Minibinder variants against a Dactylosporangium DUF1508 domain-containing protein

Target sequence: MPQVRIQVLCGPAAVHPHRMGRSAPAGAGDWYAWRLIGANNHELGRSARSFGSYRQALDAFAELRAGADRLVRRPVHDRSTGRWGWRLELGGVAVAASGRWYQRDQDSLLSAAKFVELTAGAEPAESVVALQSRR

Starting binder, 69 residues: QITVEEAKKLFEDFYEELKKAYDNGKKVDEAAEKFYKKAQKKYPGVPNLKEKLDFLKESFKMEAAEAEQ

Modelled complex:
């Protein structure tokens, strides 16, 4: 049976998911990020930041899971489409974000609640999904 | 086939297209789809190309929307 999984992705510094296409600082290396994938292979949510290693990405997810009852949701409104997404904060720091958009904030809210619920049973995926070509 | 350097440039060009669309008030999703179709033709053997580009595109949109709040 498919399980809820943590998938780790990585890519080169110049293609950084959390800089809106801006160049990474000089000397920046490859980045890692995670996604939570549901049993139906849909993304439930993703890390709100990147990390310097596979271990750091998994450790960050574990910290999020351990603090699940202290997460605070922030709605995100995409004014260009009128649609809604979410971010989750732990101790004032964004730790997760939605990977898709919803017509109503209420739908976005329910999605965030489902994400938090399903973190408890998540297992690490076997391999890292690299954005750059395989070697 | 695609080399490591070609892959890096492909994804850099992708972000440049998204930023250009965003800065000009154009729809980021449409720019991303147009880019994907051209990239798929040029590099048909890149595994999970659509998934990889969609990941970056949605991260871009979330960052842009958050910056506007």
């Amino acid at each position: 049976m498919p399980q809820v999984r943590i998938q780790v992705l990585c890519g080169p510094a110049a293609v950084h998911p959390h800089r809106m296409g801006r160049s990474a600082p000089a000397g920046a290396g490859d980045w890692y990020a995670w996604r939570l994938i549901g049993a139906n292979n849909h993304e439930l949510g993703r890390s709100a930041r990147s990390f310097g290693s596979y271990r750091q990405a998994l450790d960050a997810f574990a910290e999020l899971r351990a603090g699940a009852d202290r997460l605070v949701r922030r709605p995100v409104h995409d004014r260009s489409t009128g649609r809604w997404g979410w971010r989750l904060e732990l101790g004032g720091v964004a730790v997760a974000a939605s990977g898709r958009w919803y017509q109503r904030d209420q739908d976005s809210l329910l999605s965030a609640a489902k994400f938090v619920e399903l973190t408890a049973g998540a297992e690490p995926a076997e391999s890292v999904v690299a954005l750059q070509s395989r070697r | 086939q695609i080399t490591v350097e070609e892959a890096k440039k492909l994804f850099e060009d992708f972000y440049e297209e998204l930023k250009k669309a965003y800065d000009n008030g154009k729809k980021v999703d449409e720019a991303a789809e147009k880019f994907y179709k051209k990239a798929q033709k040029k590099y048909p053997g890149v595994p999970n190309l659509k998934e990889k580009l969609d990941f970056l595109k949605e991260s871009f949109k979330m960052e842009a929307a958050e910056a506007e709040q």

The site on the DUF1508 protein combined strand residues (L9, W31, R35, R46, V76, R87) with the stretch from A14 to G21 and loops around W101 and L131. The binder met it mainly through helix 3, with helix 1 alongside. All structures and effects on binding described here were computed by a structure prediction model, not measured in a laboratory. Each variant was made from the template, meaning the best design up to that point, and compared with it. Edits always refer to binder positions.

The first variant was F60D, in helix 3, where the phenylalanine had rested against target M20. It was classified as strongly affinity-reducing in the prediction, and no reliable bound arrangement emerged. Aspartate probably removed a nonpolar contact and left a charge where it was costly to shed water.

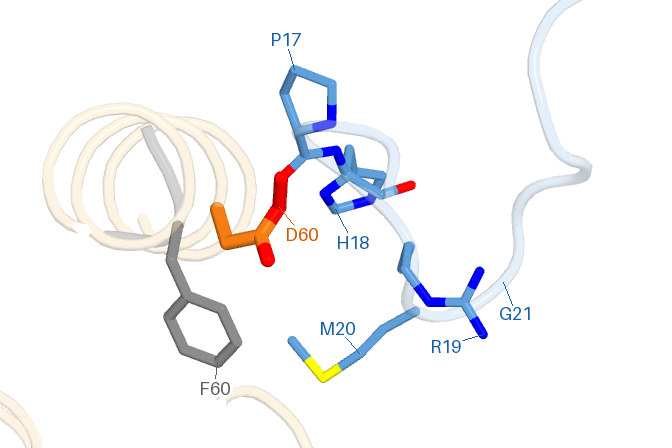
F60D beside target P17, R19 and M20, with the old side chain in gray, the new one in orange and target residues in blue. In every panel, a dashed line is a polar contact in that particular model; the description keeps to bonds found in a majority of the models.

In I2L+L56D, loop residue I2 had only grazed target S133, while L56 in helix 3 had sat against target V15, P17 and L131. With these edits in the binder, predicted affinity fell sharply, and the complex could not be modelled with confidence. A carboxylate among three nonpolar residues was the likelier cause, though neither edit was tried alone.

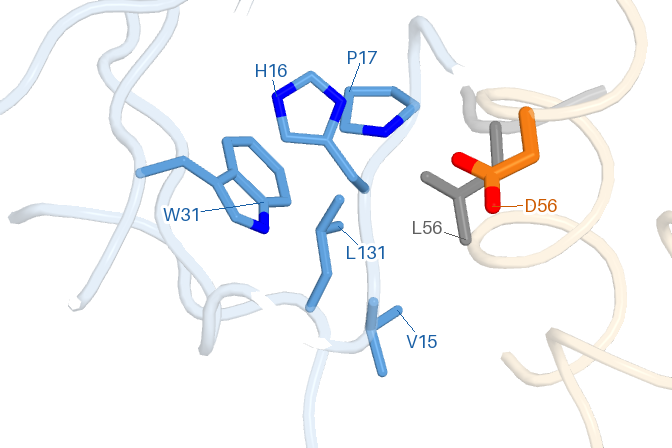
L56D among target V15, P17, W31 and L131.

E63Y replaced a helix 3 glutamate that lay against target H18 and M20. The expected effect was weaker binding. The tyrosine kept both neighbours and also reached target R19, so the contacts did not explain the loss.

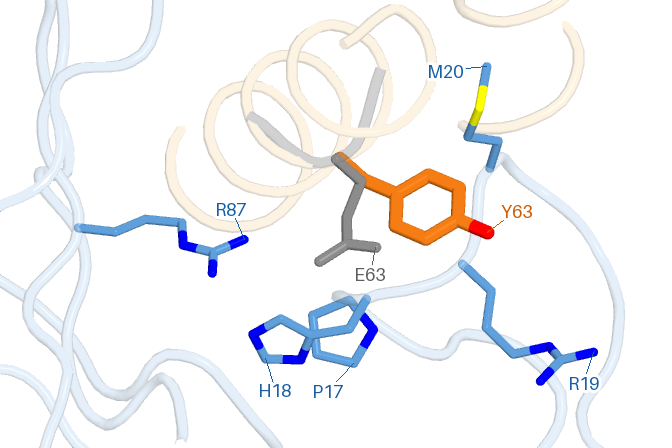
E63Y with target H18, R19 and M20.

K8L+Q69L changed a helix 1 lysine that brushed target P12, A14 and V15, and the last residue, which had no lasting contact. The prediction classed the pair as affinity-reducing. Neither leucine packed firmly, and binder L56 lost target V15 amid other shifts. The edits may have added nonpolar surface without burying it.

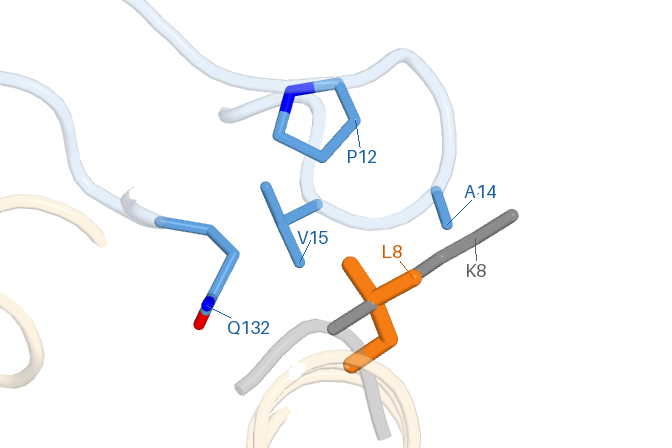
K8L near target P12, A14 and V15.

F11L+E12R altered neighbours in helix 1, where F11 had contacted target V15 and L131, and E12 target A14. When both went in, modelled affinity held about level. L11 retained its partners and added target P12, while R12 only skimmed the surface. Leucine seemed able to supply the nonpolar contact needed here.

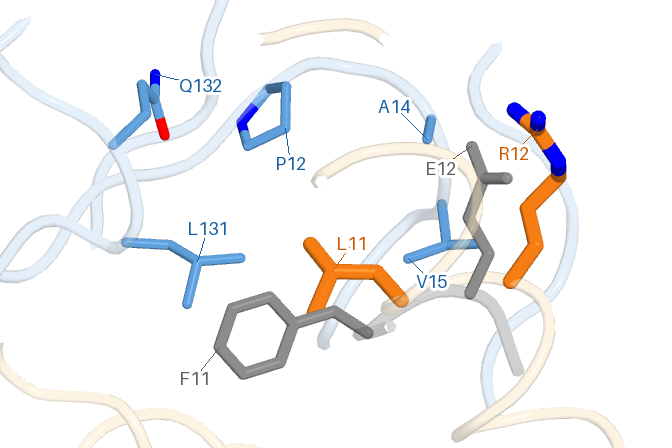
F11L+E12R with target P12, A14, V15 and L131.

L56M+M62E changed two helix 3 residues, of which L56 had rested on target V15, P17 and L131, and M62 on target V76, R87, S98 and W101. The expected effect was much weaker binding, and the model found no dependable placement for the binder. Glutamate may have been a poor substitute for methionine against the nonpolar surfaces of target V76 and W101, but L56M could also have contributed.

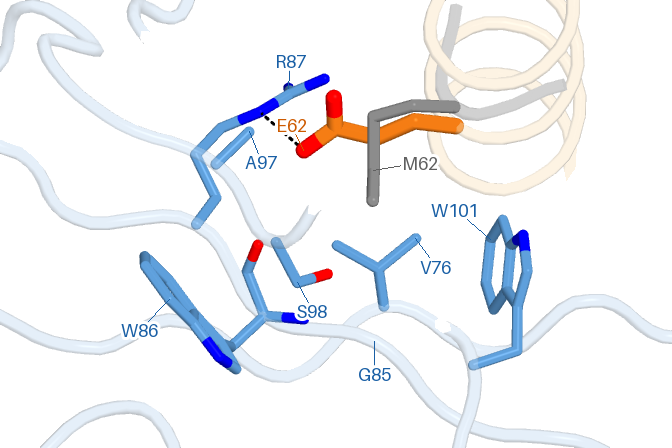
M62E among target V76, R87, S98 and W101.

V4E put an acid early in helix 1, where valine had made no consistent target contact. Binding was predicted to get stronger, and this variant became the template. E4 lightly touched target Q132 and R134, while binder E51 gained a hydrogen bond to target Q7 and packing against R35. Attraction to R134 may have helped, although so faint a contact left the cause uncertain.

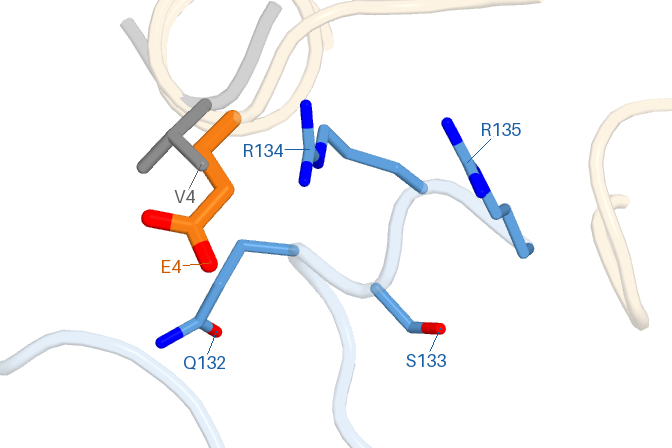
V4E beside target Q132, S133, R134 and R135.

F11L was then tried alone, again removing the ring that met target V15 and L131. Its computed classification was affinity-neutral, and it was not kept. Leucine reached both residues as well as target Q132, suggesting that aromaticity mattered little here.

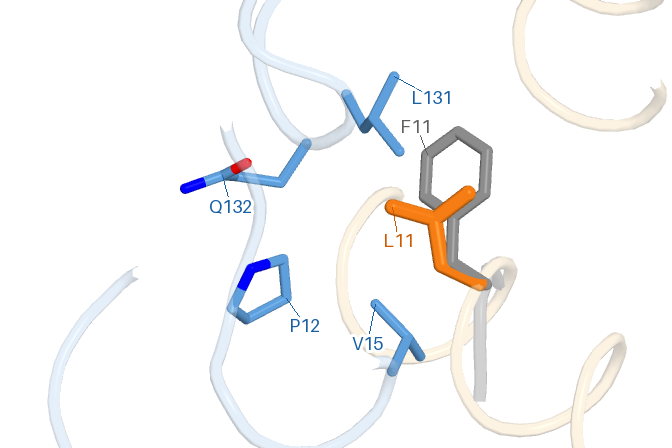
F11L with target P12, V15, L131 and Q132.

E12S shortened the helix 1 glutamate that leaned on target A14. With serine in place, predicted affinity stayed much the same. S12 made only glancing contact with target V15, so the glutamate's packing had probably contributed little.

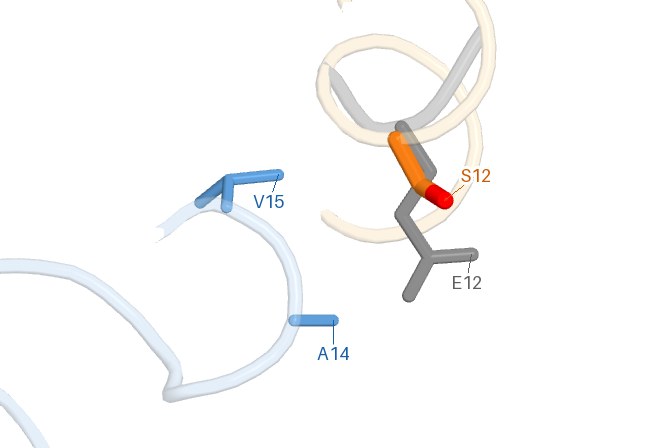
E12S next to target A14 and V15.

S59E changed a helix 3 serine that touched target P17 and hydrogen-bonded to R46. The modelled effect was much weaker binding. E59 formed a salt bridge with R46, but binder F55 lost its contact with target P17, and binder M62 its contact with target A97. The longer side chain may have pushed the helix out of position, at a cost the salt bridge could not repay.

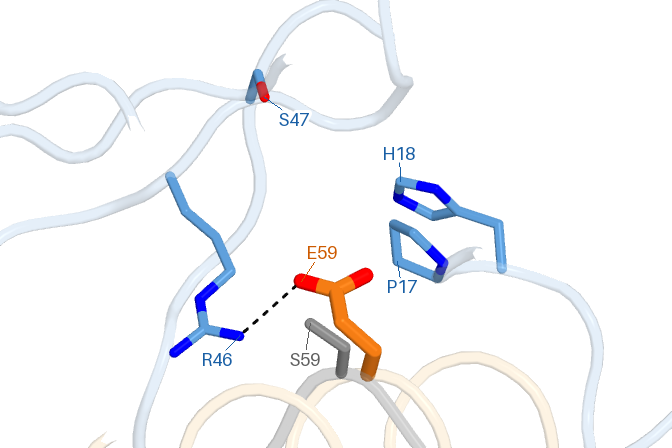
S59E with target P17, H18 and R46.

K52V replaced a helix 3 lysine that lay along target V129 and L131 and hydrogen-bonded to the backbone of A130 and L131. It was predicted to be affinity-enhancing and joined V4E in the template. Valine gave up the hydrogen bonds and nestled against target W31 and L131. A compact nonpolar side chain plausibly suited these neighbours better than a flexible, charged one.

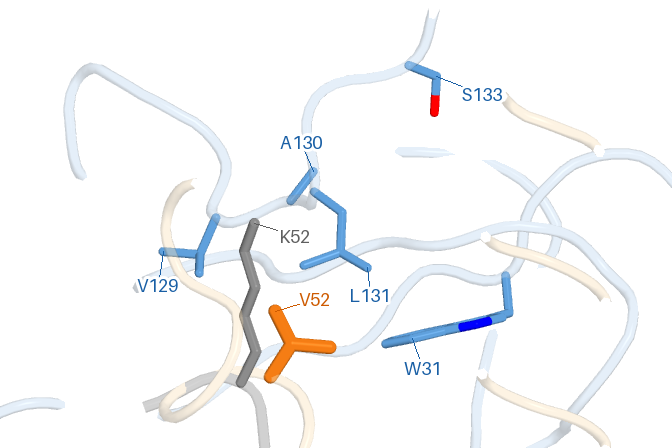
K52V among target W31, V129, A130 and L131.

In Y15I+L49E, Y15 of helix 1 had covered target V15 and M20, and L49 of helix 3 had touched target L131. Putting both edits in lowered computed affinity greatly. I15 contacted target V15 and R19 but not M20, and E49 merely brushed target Q132. Either loss of nonpolar packing could have been responsible.

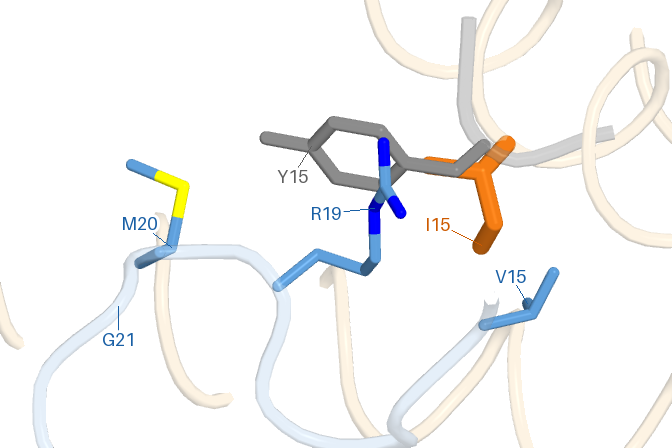
Y15I with target V15, R19, M20 and G21.

F11L+E66A combined an edit at F11, by now against target P12, V15 and L131, with removal of a helix 3 glutamate that formed a salt bridge with target R87. The expected result was stronger binding, and both edits entered the template. L11 kept the same partners, while A66 and binder M62 both lay against target V76 and R87. Since F11L alone had been neutral earlier, E66A was the likelier contributor, perhaps by letting the helix end sit closer.

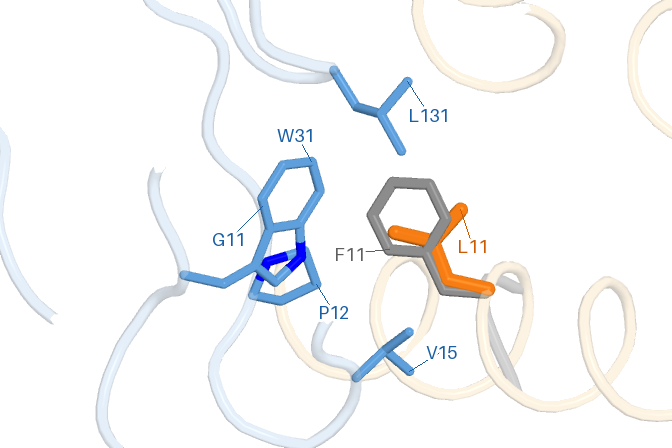
F11L with target P12, V15, W31 and L131.

K27L changed a binder loop residue with no persistent target contact. The prediction placed it as affinity-neutral, and the template stayed unchanged. Leucine made no lasting contact either, as suited a position away from the interface.

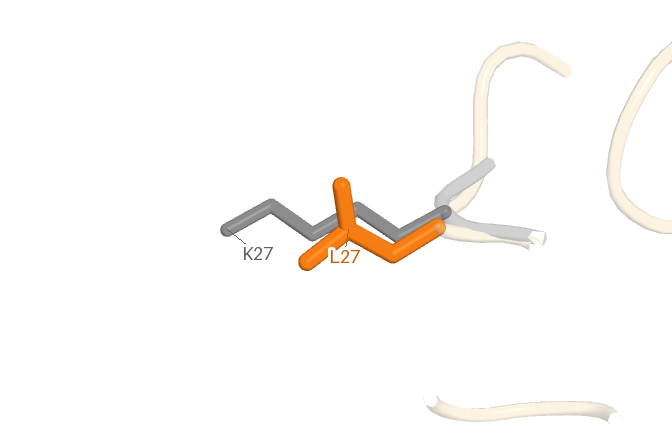
K27L, with no target residue near enough to be drawn.

S59D returned to the serine hydrogen-bonded to target R46. With aspartate there, modelled affinity held, and the edit was not kept. D59 made a salt bridge with R46, as glutamate had. This suggested that the trouble with S59E was length more than charge, though the two were made on different templates.

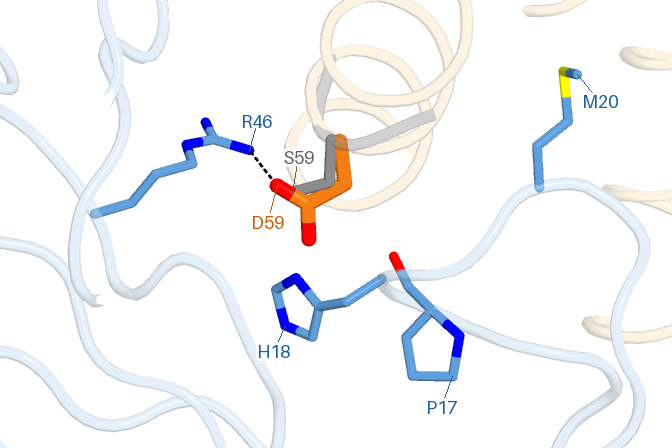
S59D with target P17, H18, M20 and R46.

L11F restored the original ring where leucine touched target P12, V15 and L131. Binding was predicted to get neither stronger nor weaker, so leucine stayed. Phenylalanine met target G11, P12, W31 and L131. Because this variant retained A66, it supported E66A as the source of the gain from F11L+E66A.

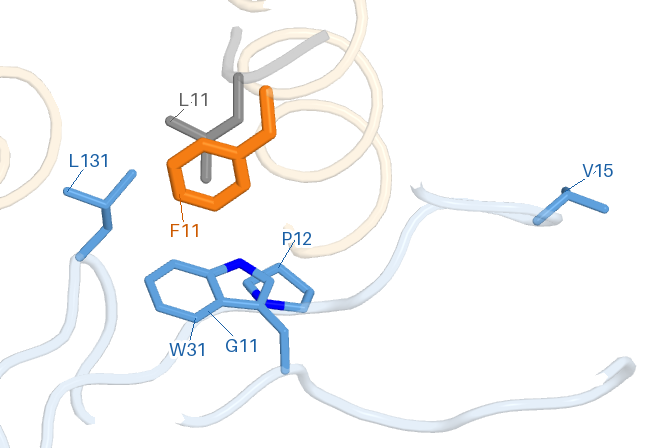
L11F among target G11, P12, V15, W31 and L131.

E63Y was repeated on the current template, where the glutamate contacted target M20 and hydrogen-bonded to the backbone of G21. This time its computed class was affinity-neutral, and it was not carried forward. Tyrosine traded those contacts for packing against target H18. Its cost apparently depended on the rest of the binder, but it helped in neither setting.

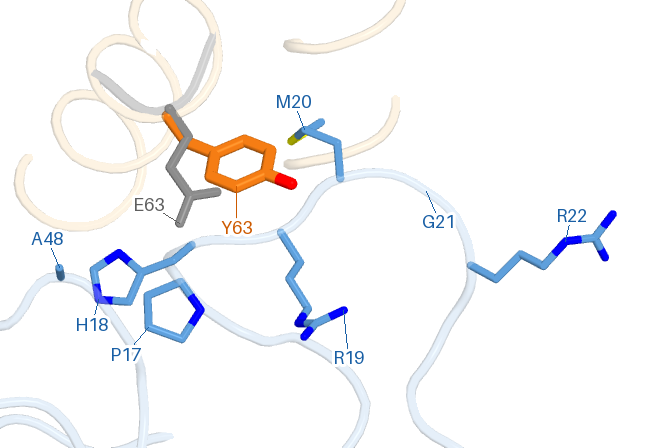
E63Y with target H18, M20 and G21.

N48V replaced a loop asparagine that rested on target V129 and hydrogen-bonded to the backbone of A130. When valine went in, predicted affinity was essentially unchanged. V48 kept the V129 contact without the hydrogen bond, which therefore seemed dispensable.

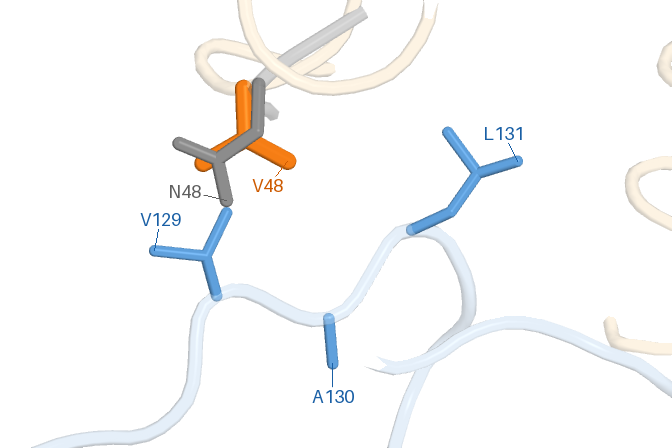
N48V beside target V129, A130 and L131.

L49W+M62Y enlarged two helix 3 residues. L49 had only grazed target L131, whereas M62 had fitted among target V76, G85, R87 and W101. The modelled effect was weaker binding. W49 remained marginal, while Y62 moved toward target S98, G99 and W101 and hydrogen-bonded to S98 and the backbone of R100. Leaving V76, G85 and R87 may have cost more than those bonds returned, but the edits were not separated.

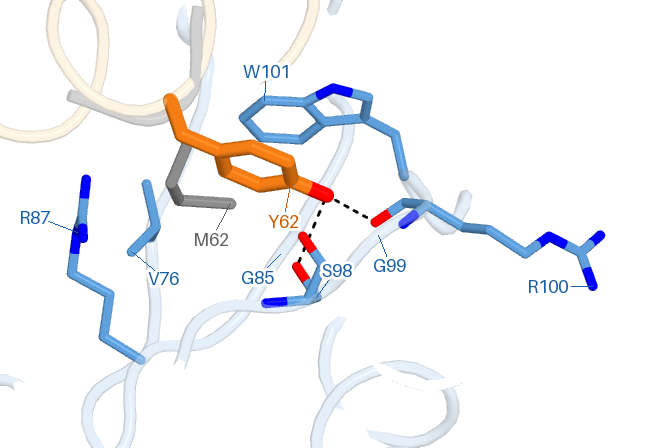
M62Y with target V76, R87, S98 and W101.

The best design overall was V4E+F11L+K52V+E66A. It had a confidently modelled interface and was predicted to bind far better than the starting binder.

Final sequence: QITEEEAKKLLEDFYEELKKAYDNGKKVDEAAEKFYKKAQKKYPGVPNLKEVLDFLKESFKMEAAAAEQ

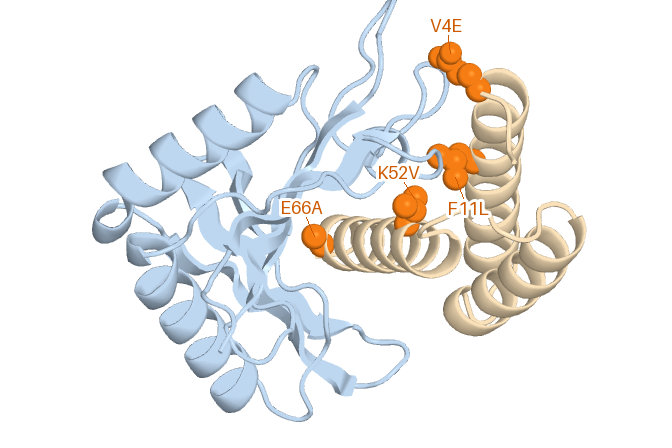
The whole final complex, with the target in pale blue, the binder in pale orange and the side chains that differ from the start as orange spheres.

The predictions favored a largely nonpolar helix 3 face as the core of the interface. Binder V52 lay on target L131, F55 on L9, A33, R35 and R46, L56 on P17 and W31, F60 on M20, and M62 between V76 and W101, with a small alanine at position 66 beside target V76 and R87. Polar support came from binder E51 paired with target R35, and from a short serine or aspartate at position 59 facing target R46. In helix 1, glutamate was preferred to valine at position 4, and either leucine or phenylalanine served at 11. Positions 12, 27 and 48 tolerated the edits tried.

The predictions argued most clearly against aspartate at binder position 60 and glutamate at 59, and gave no reason for tyrosine at 63. Paired edits also cautioned against acids at 49, 56 and 62, isoleucine at 15, bulky aromatics at 49 and 62, and leucines at 8 and 69. Overall, they favored side chains that fitted the available space and preserved nonpolar packing over those that merely added a hydrogen bond or salt bridge.